Scientist: The target is a DUF961 family protein from Carnobacterium: MSLTKLVLKENELGKVMFNKYVRTISNYVGRKAIPVNEVYDVSTQNHGNIEVLVPSTAGKKAFPEGTLIKLENVAVEPRAGRINRDGSVTAYLDFAVFADDLKMEGK

The starting design is a 70-residue minibinder: SREEVLRKLEELFGDEETAEEALEIMEKIKEKLGGKNIEINPGPAMKIALSVFENPEEFIEYLKEFKKRQ

A model of the two together, with the target as the first chain:
């Protein structure tokens, strides 16, 4: 990965609890949607509620709300891109939280 | 709006001058992307990103490097 990836300190988020699955982000090849990321809403001790993007290849997670979890290799990345919708182009710039996986803590 | 974004950045940085510099860099990234509209939403992920650095000046340099890569 490029230098644009910001690796968090080990305990930056503190305890993390699973809230819910939010949505799947997909790329489209023709009419076929290819999942890329699963988005989860989680509660963090130090930064409140955040969304975490996890590669779809890690599998879709469905834990009870409030389940203590651990995020693997959590990092923050800047994202910039273009969305073309019906001939209108919107440029976006945001930061997103990524993790390689999320798992029940203690399992 | 630009004013709302700037206010949020000022809150995150605690410094109006640094917030204006960050916004200027983000707007230049928008220009490189070629869009007429830009969505900049200073929120929890940006706050976490800022916490990685010891000071706002380092975050600004990170943004400058990101701009160059666009």
């Amino acid at each position: 990965m490029s230098l644009t990836k910001l690796v968090l300190k080990e305990n930056e988020l503190g305890k993390v609890m699973f809230n819910k699955y939010v949505r799947t982000i997909s790329n489209y090849v023709g009419r076929k949607a290819i999942p890329v990321n699963e988005v989860y809403d989680v509660s963090t001790q130090n930064h409140g509620n955040i969304e975490v993007l996890v590669p779809s290849t890690a599998g879709k997670k469905a834990f009870p709300e409030g389940t203590l979890i651990k995020l693997e290799n959590v990092a923050v990345e800047p994202r910039a891109g273009r969305i073309n919708r019906d001939g209108s182009v919107t440029a976006y710039l945001d930061f997103a939280v990524f993790a390689d996986d999320l798992k029940m803590e203690g399992k | 709006s630009r004013e709302e974004v700037l206010r949020k950045l000022e809150e995150l940085f605690g410094d109006e001058e640094t917030a204006e510099e960050a916004l200027e860099i983000m707007e230049k990234i928008k220009e490189k992307l070629g869009g007429k509209n830009i969505e900049i939403n200073p929120g929890p992920a940006m706050k976490i990103a800022l916490s990685v650095f010891e000071n706002p000046e380092e975050f600004i340099e990170y943004l400058k490097e990101f701009k160059k890569r666009q």

How does it sit?

Colleague: The structures and outcomes here all come from computation, not from binding measurements. The binder's strand pairs with the target's through backbone hydrogen bonds to target A91 and L93. Its helices cover a largely hydrophobic surface, including target L6, L8, P78, A80, L93 and F95.

Scientist: With that design as the reference, what about L33S/I40F? Binder L33 lies against target A80, G81, R82 and A91, while I40 grazes target L93.

Colleague: This variant is expected to reduce affinity. S33 keeps a backbone hydrogen bond and contact with target R82 but leaves the other three, and F40 finds no steady partner. Lost hydrophobic cover may explain it.

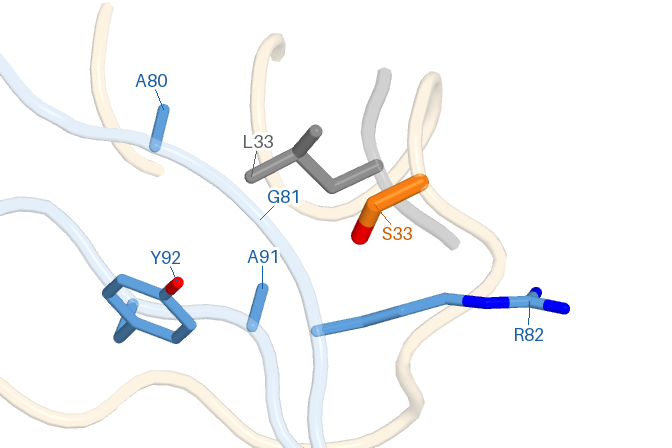
L33S near target A80, G81, R82 and A91, with the old side chain gray, the new one orange and target residues blue. Dashes in these pictures mark polar contacts in a single prediction; a bond that most other predictions lack is treated as absent in the text.

Scientist: And E39Y/E65H? Binder E39 meets target T90 and Y92 on the paired strand, and E65 touches target L3.

Colleague: The predicted loss is large. The binder has no reliable placement, so the contacts cannot say which replacement is responsible.

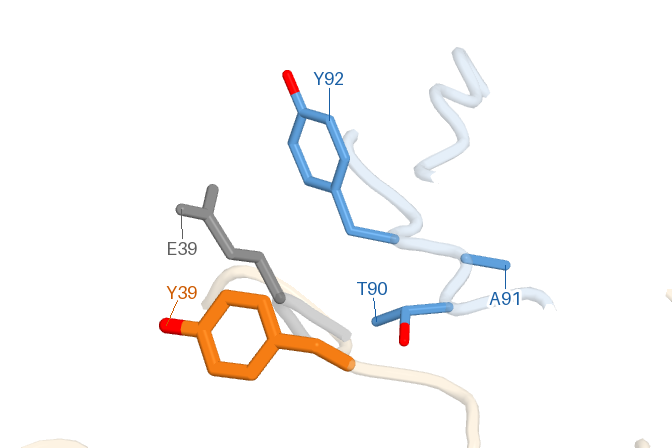
E39Y beside target T90, A91 and Y92.

Scientist: L33R/V52D changes binder 33 again, along with V52, which rests against target L6 and L8.

Colleague: It is predicted to bind more weakly. R33 loses target A91, and D52 only skims the leucines. Both replacements put charge against nonpolar groups, which probably costs favorable contact with water.

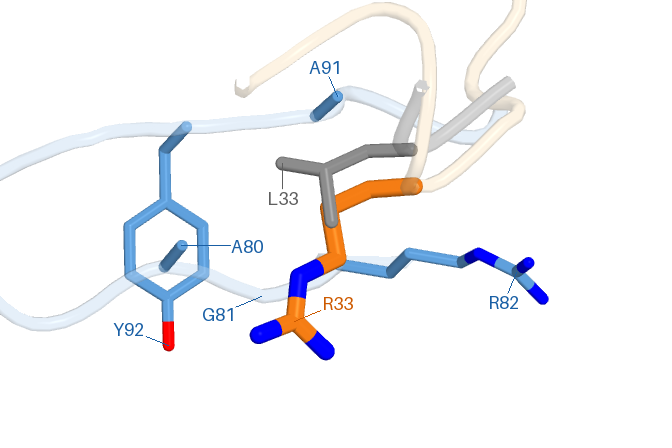
L33R near target A80, G81, R82 and A91.

Scientist: What about N37E/E39I? Both binder residues pair with the target's strand, and E39 also touches target T90 and Y92.

Colleague: The modelled interface improves, and this becomes the reference. Both positions keep their contacts, while binder I38 now reaches target A91 and Y92. Branched isoleucine favors strands and could suit the neighboring tyrosine ring, though the two replacements arrive together.

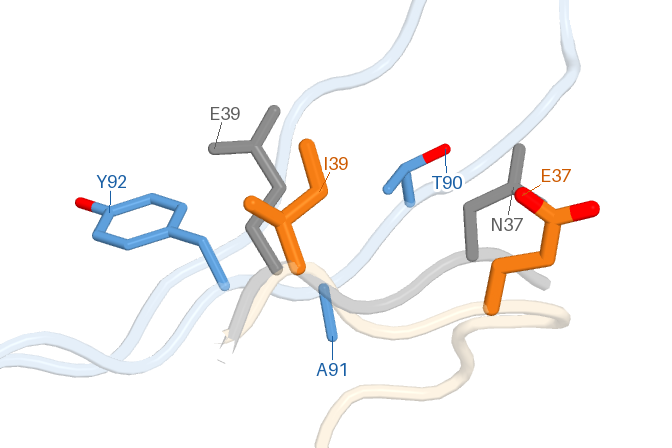
N37E/E39I alongside target T90, A91 and Y92.

Scientist: Next is L33G/F66Y. Binder L33 covers target A80, G81 and A91; F66 covers target P78, R79, A80 and L93.

Colleague: That is expected to reduce affinity sharply. G33 retains just its backbone bond to target R82, and Y66 touches only target T4 and P78. Both leave target A80, suggesting that this patch needs nonpolar cover.

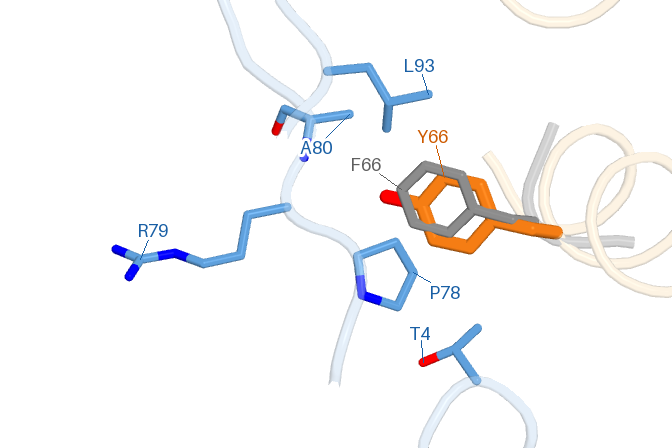
F66Y near target T4, P78, R79, A80 and L93.

Scientist: How does K30L/L50F fare? Binder K30 touches target A91, and L50 has no lasting target contact.

Colleague: It brings a predicted gain and is carried forward. L30 spans target A91, Y92 and L93, and binder N41 adds a backbone bond to target L93. F50 stays off the target, so leucine's hydrophobic fit is the likelier cause, although it is not isolated.

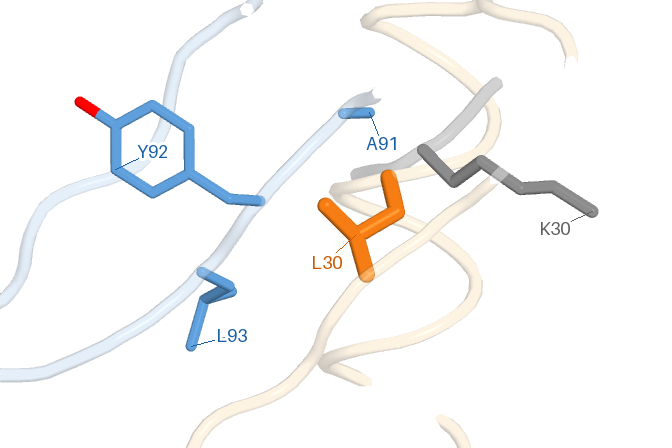
K30L facing target A91, Y92 and L93.

Scientist: And E37K/R69S? Binder E37 touches target T90 and bonds to target A91. R69 bonds to the backbone of target M1 and meets S2 and L3 beside it.

Colleague: Predicted affinity is essentially unchanged, so the reference stays. K37 keeps the pairing and adds a backbone bond to target V89, while S69 only brushes target T4. Neither the charge at 37 nor the arginine seems essential.

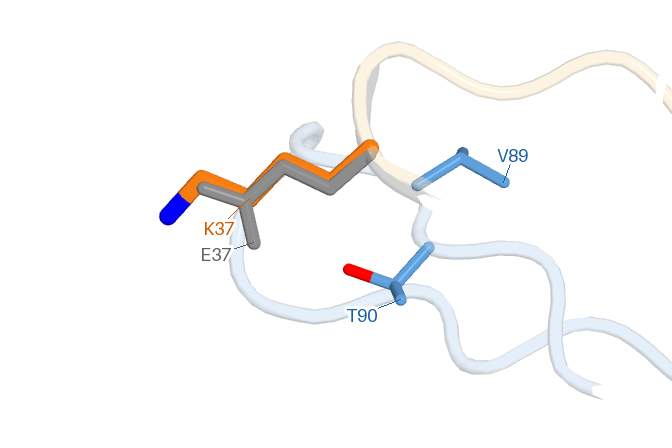
E37K beside target V89 and T90.

Scientist: M26L/L30K alters binder M26, against target L93, and L30, across target A91, Y92 and L93.

Colleague: The modelled interface deteriorates markedly. L26 still meets target L93, but K30 reaches only target A91, and binder N41 loses its backbone bond. This supports leucine at 30, though M26L may contribute.

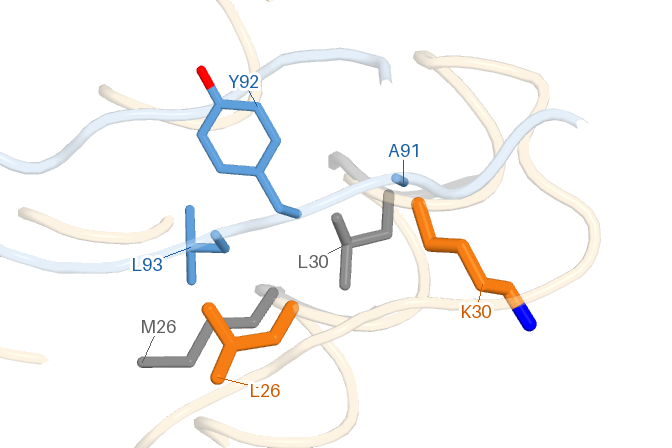
M26L/L30K near target A91, Y92 and L93.

Scientist: What of K36Y/E37N? The backbones of binder K36 and E37 bond to target V89 and A91, respectively.

Colleague: There is no clear predicted change, and the reference stands. Both bonds persist, and N37 adds others to target S88 and V89. Backbone pairing probably makes these positions tolerant, which hints that E39I mattered more than N37E earlier.

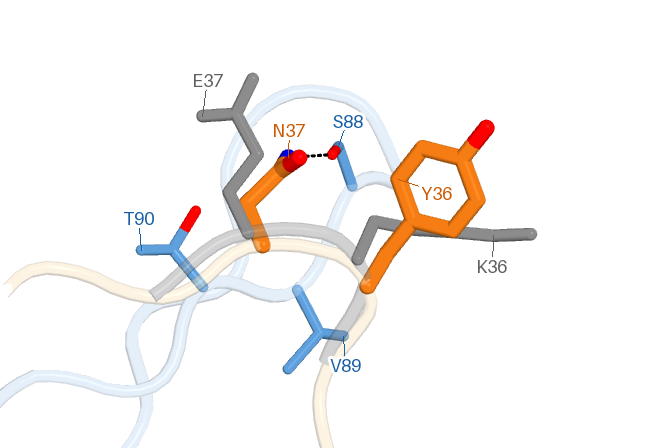
K36Y/E37N alongside target S88, V89 and T90.

Scientist: Then Y62K/R69F? Binder Y62 sits among target L3, T4, L6 and P78, hydrogen-bonding to the T4 backbone. R69 lies along the target's first residues.

Colleague: This variant is predicted to bind far more weakly. K62 hardly reaches target L3, and F69 makes no stable contact. Since serine at 69 was tolerated, losing the tyrosine's ring and hydrogen bond is the stronger suspect.

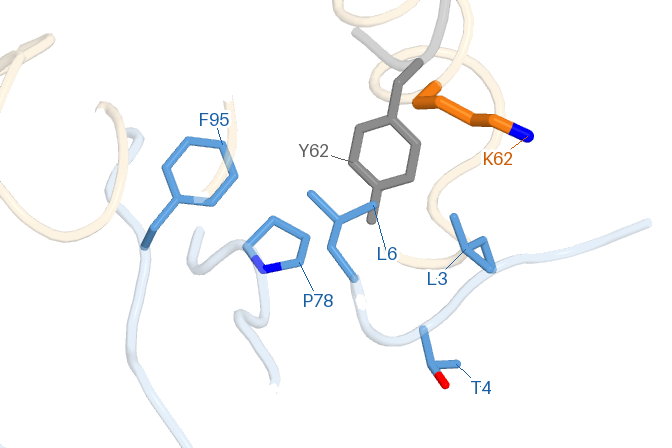
Y62K near target L3, T4, L6, P78 and F95.

Scientist: What happens with L30W/L63F? Binder L30 spans target A91 to L93, and L63 touches target F95.

Colleague: A large predicted loss follows, with no dependable binding arrangement. Either larger ring might crowd the interface or the binder's core, but no contacts are available to confirm that.

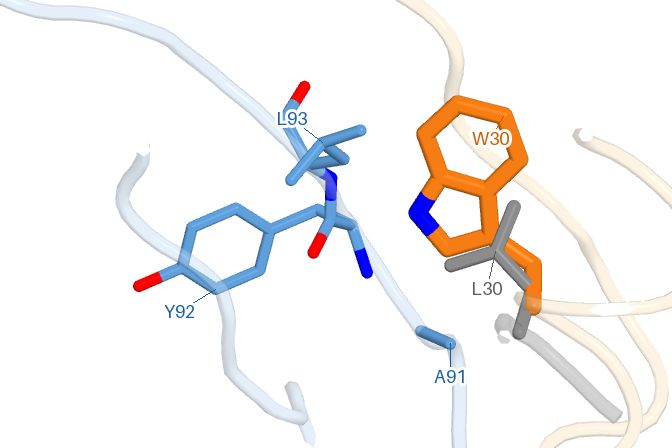
L30W by target A91, Y92 and L93.

Scientist: And F66L/Q70K? Binder F66 now contacts target L3, P78, R79 and A80, while Q70 grazes target A80.

Colleague: Affinity is expected to fall. L66 meets target T4 and P78 but misses R79 and A80, and K70 has no steady partner. Leucine may lack the phenyl ring's reach.

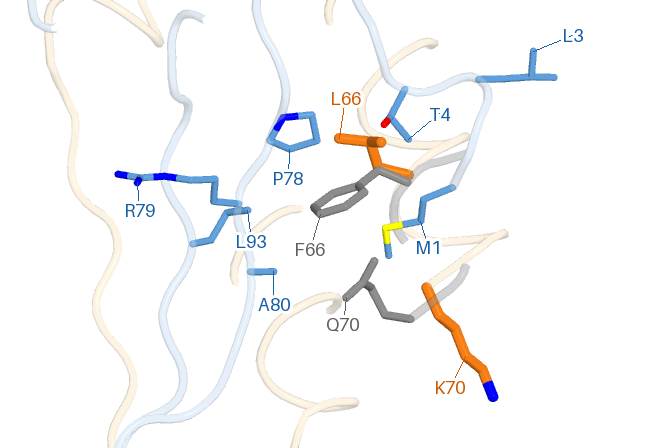
F66L/Q70K near target L3, T4, P78, R79 and A80.

Scientist: Y62D/R69K again replaces the binder tyrosine bonded to target T4 and the arginine bonded to target M1.

Colleague: The modelled interface deteriorates severely, and the binder's position becomes uncertain. R69K conserves charge, so a short, charged aspartate in the tyrosine's mostly nonpolar surroundings seems the likelier problem.

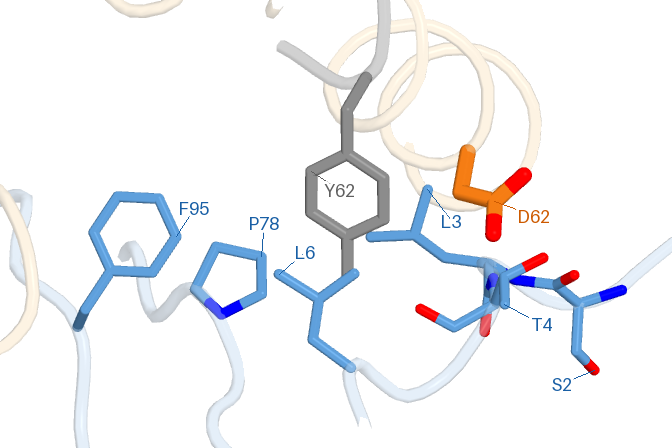
Y62D near target L3, T4, L6 and P78, with the variant laid onto the earlier design's pose.

Scientist: What about I40K/Y62L? Binder I40 skims target L93, and Y62 occupies that same site by target T4.

Colleague: It is expected to reduce affinity greatly. L62 touches target L3 through L6, P78 and F95, but lacks the hydrogen bond. K40 has no lasting contact, and binder K36 and E37 lose backbone bonds. Either the missing tyrosine or a disturbed strand could be responsible.

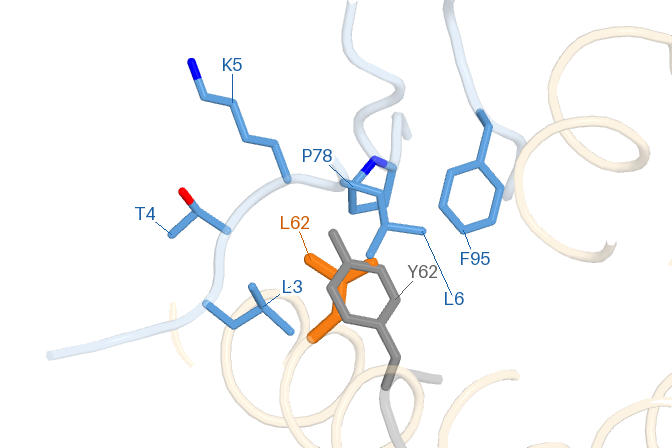
Y62L among target L3, T4, K5, L6, P78 and F95.

Scientist: And A45P/V52L? Binder A45 meets target F95 and A96, and V52 touches target L6.

Colleague: This variant is predicted to bind more tightly and becomes the reference. P45 also reaches target V97, while L52 adds target L8 and E12. Both plausibly extend nonpolar packing, and proline often fits near a helix's start, but their shares cannot be separated.

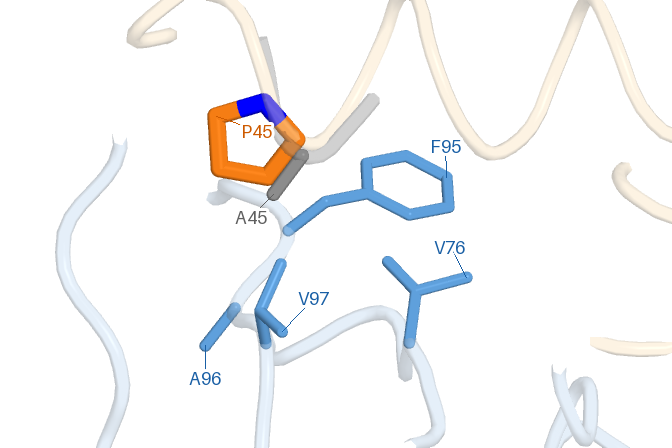
A45P near target V76, F95, A96 and V97.

Scientist: How about L52S/F66Y? Binder L52 covers target L6, L8 and E12; F66 covers target T4, P78, R79 and A80.

Colleague: The predicted loss is steep, and no trustworthy pose emerges. Serine may leave the target's leucines uncovered, and tyrosine's hydroxyl may fit poorly. Both variants containing F66Y fare badly, but each has another replacement.

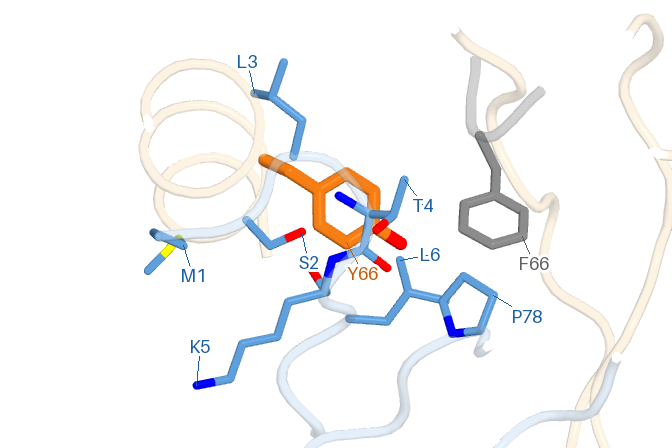
F66Y near target L3, T4, L6 and P78, with the variant laid onto the earlier design's pose.

Scientist: Which design is best overall?

Colleague: The one combining N37E/E39I, K30L/L50F and A45P/V52L. Its modelled interface is confident and greatly improved over the start. Its sequence is: SREEVLRKLEELFGDEETAEEALEIMEKILEKLGGKEIIINPGPPMKIAFSLFENPEEFIEYLKEFKKRQ

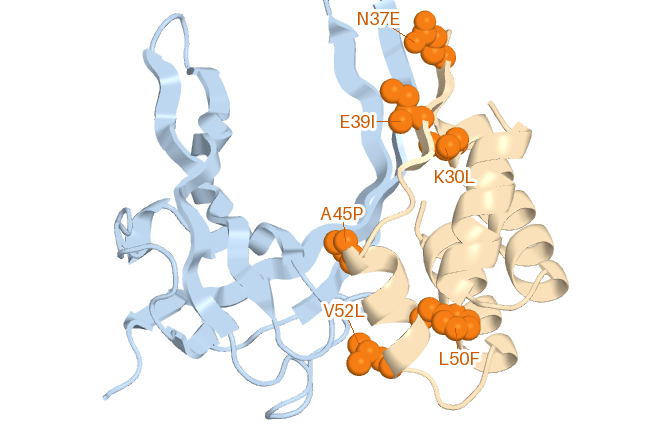
The final complex, with the target pale blue, the binder pale orange and side chains that differ from the start as orange spheres.

Scientist: So what does this target want from a binder?

Colleague: The predictions favor backbone pairing along target V89 to L93, with hydrophobic packing around it. On the binder, that means leucine at 30 and 33 over target A91 and its neighbors, isoleucine at 39 beside target Y92, proline at 45 by target F95, and leucine at 52 against target L6 and L8. They also favor tyrosine at 62, bonded to target T4, and phenylalanine at 66, across target P78 to A80. Binder positions 36, 37 and 69 appear more forgiving.

Although every replacement comes paired with another, the pattern argues against small polar or charged residues at 33, 52 and 62, glycine at 33, lysine or tryptophan at 30, tyrosine at 39, and tyrosine or leucine at 66.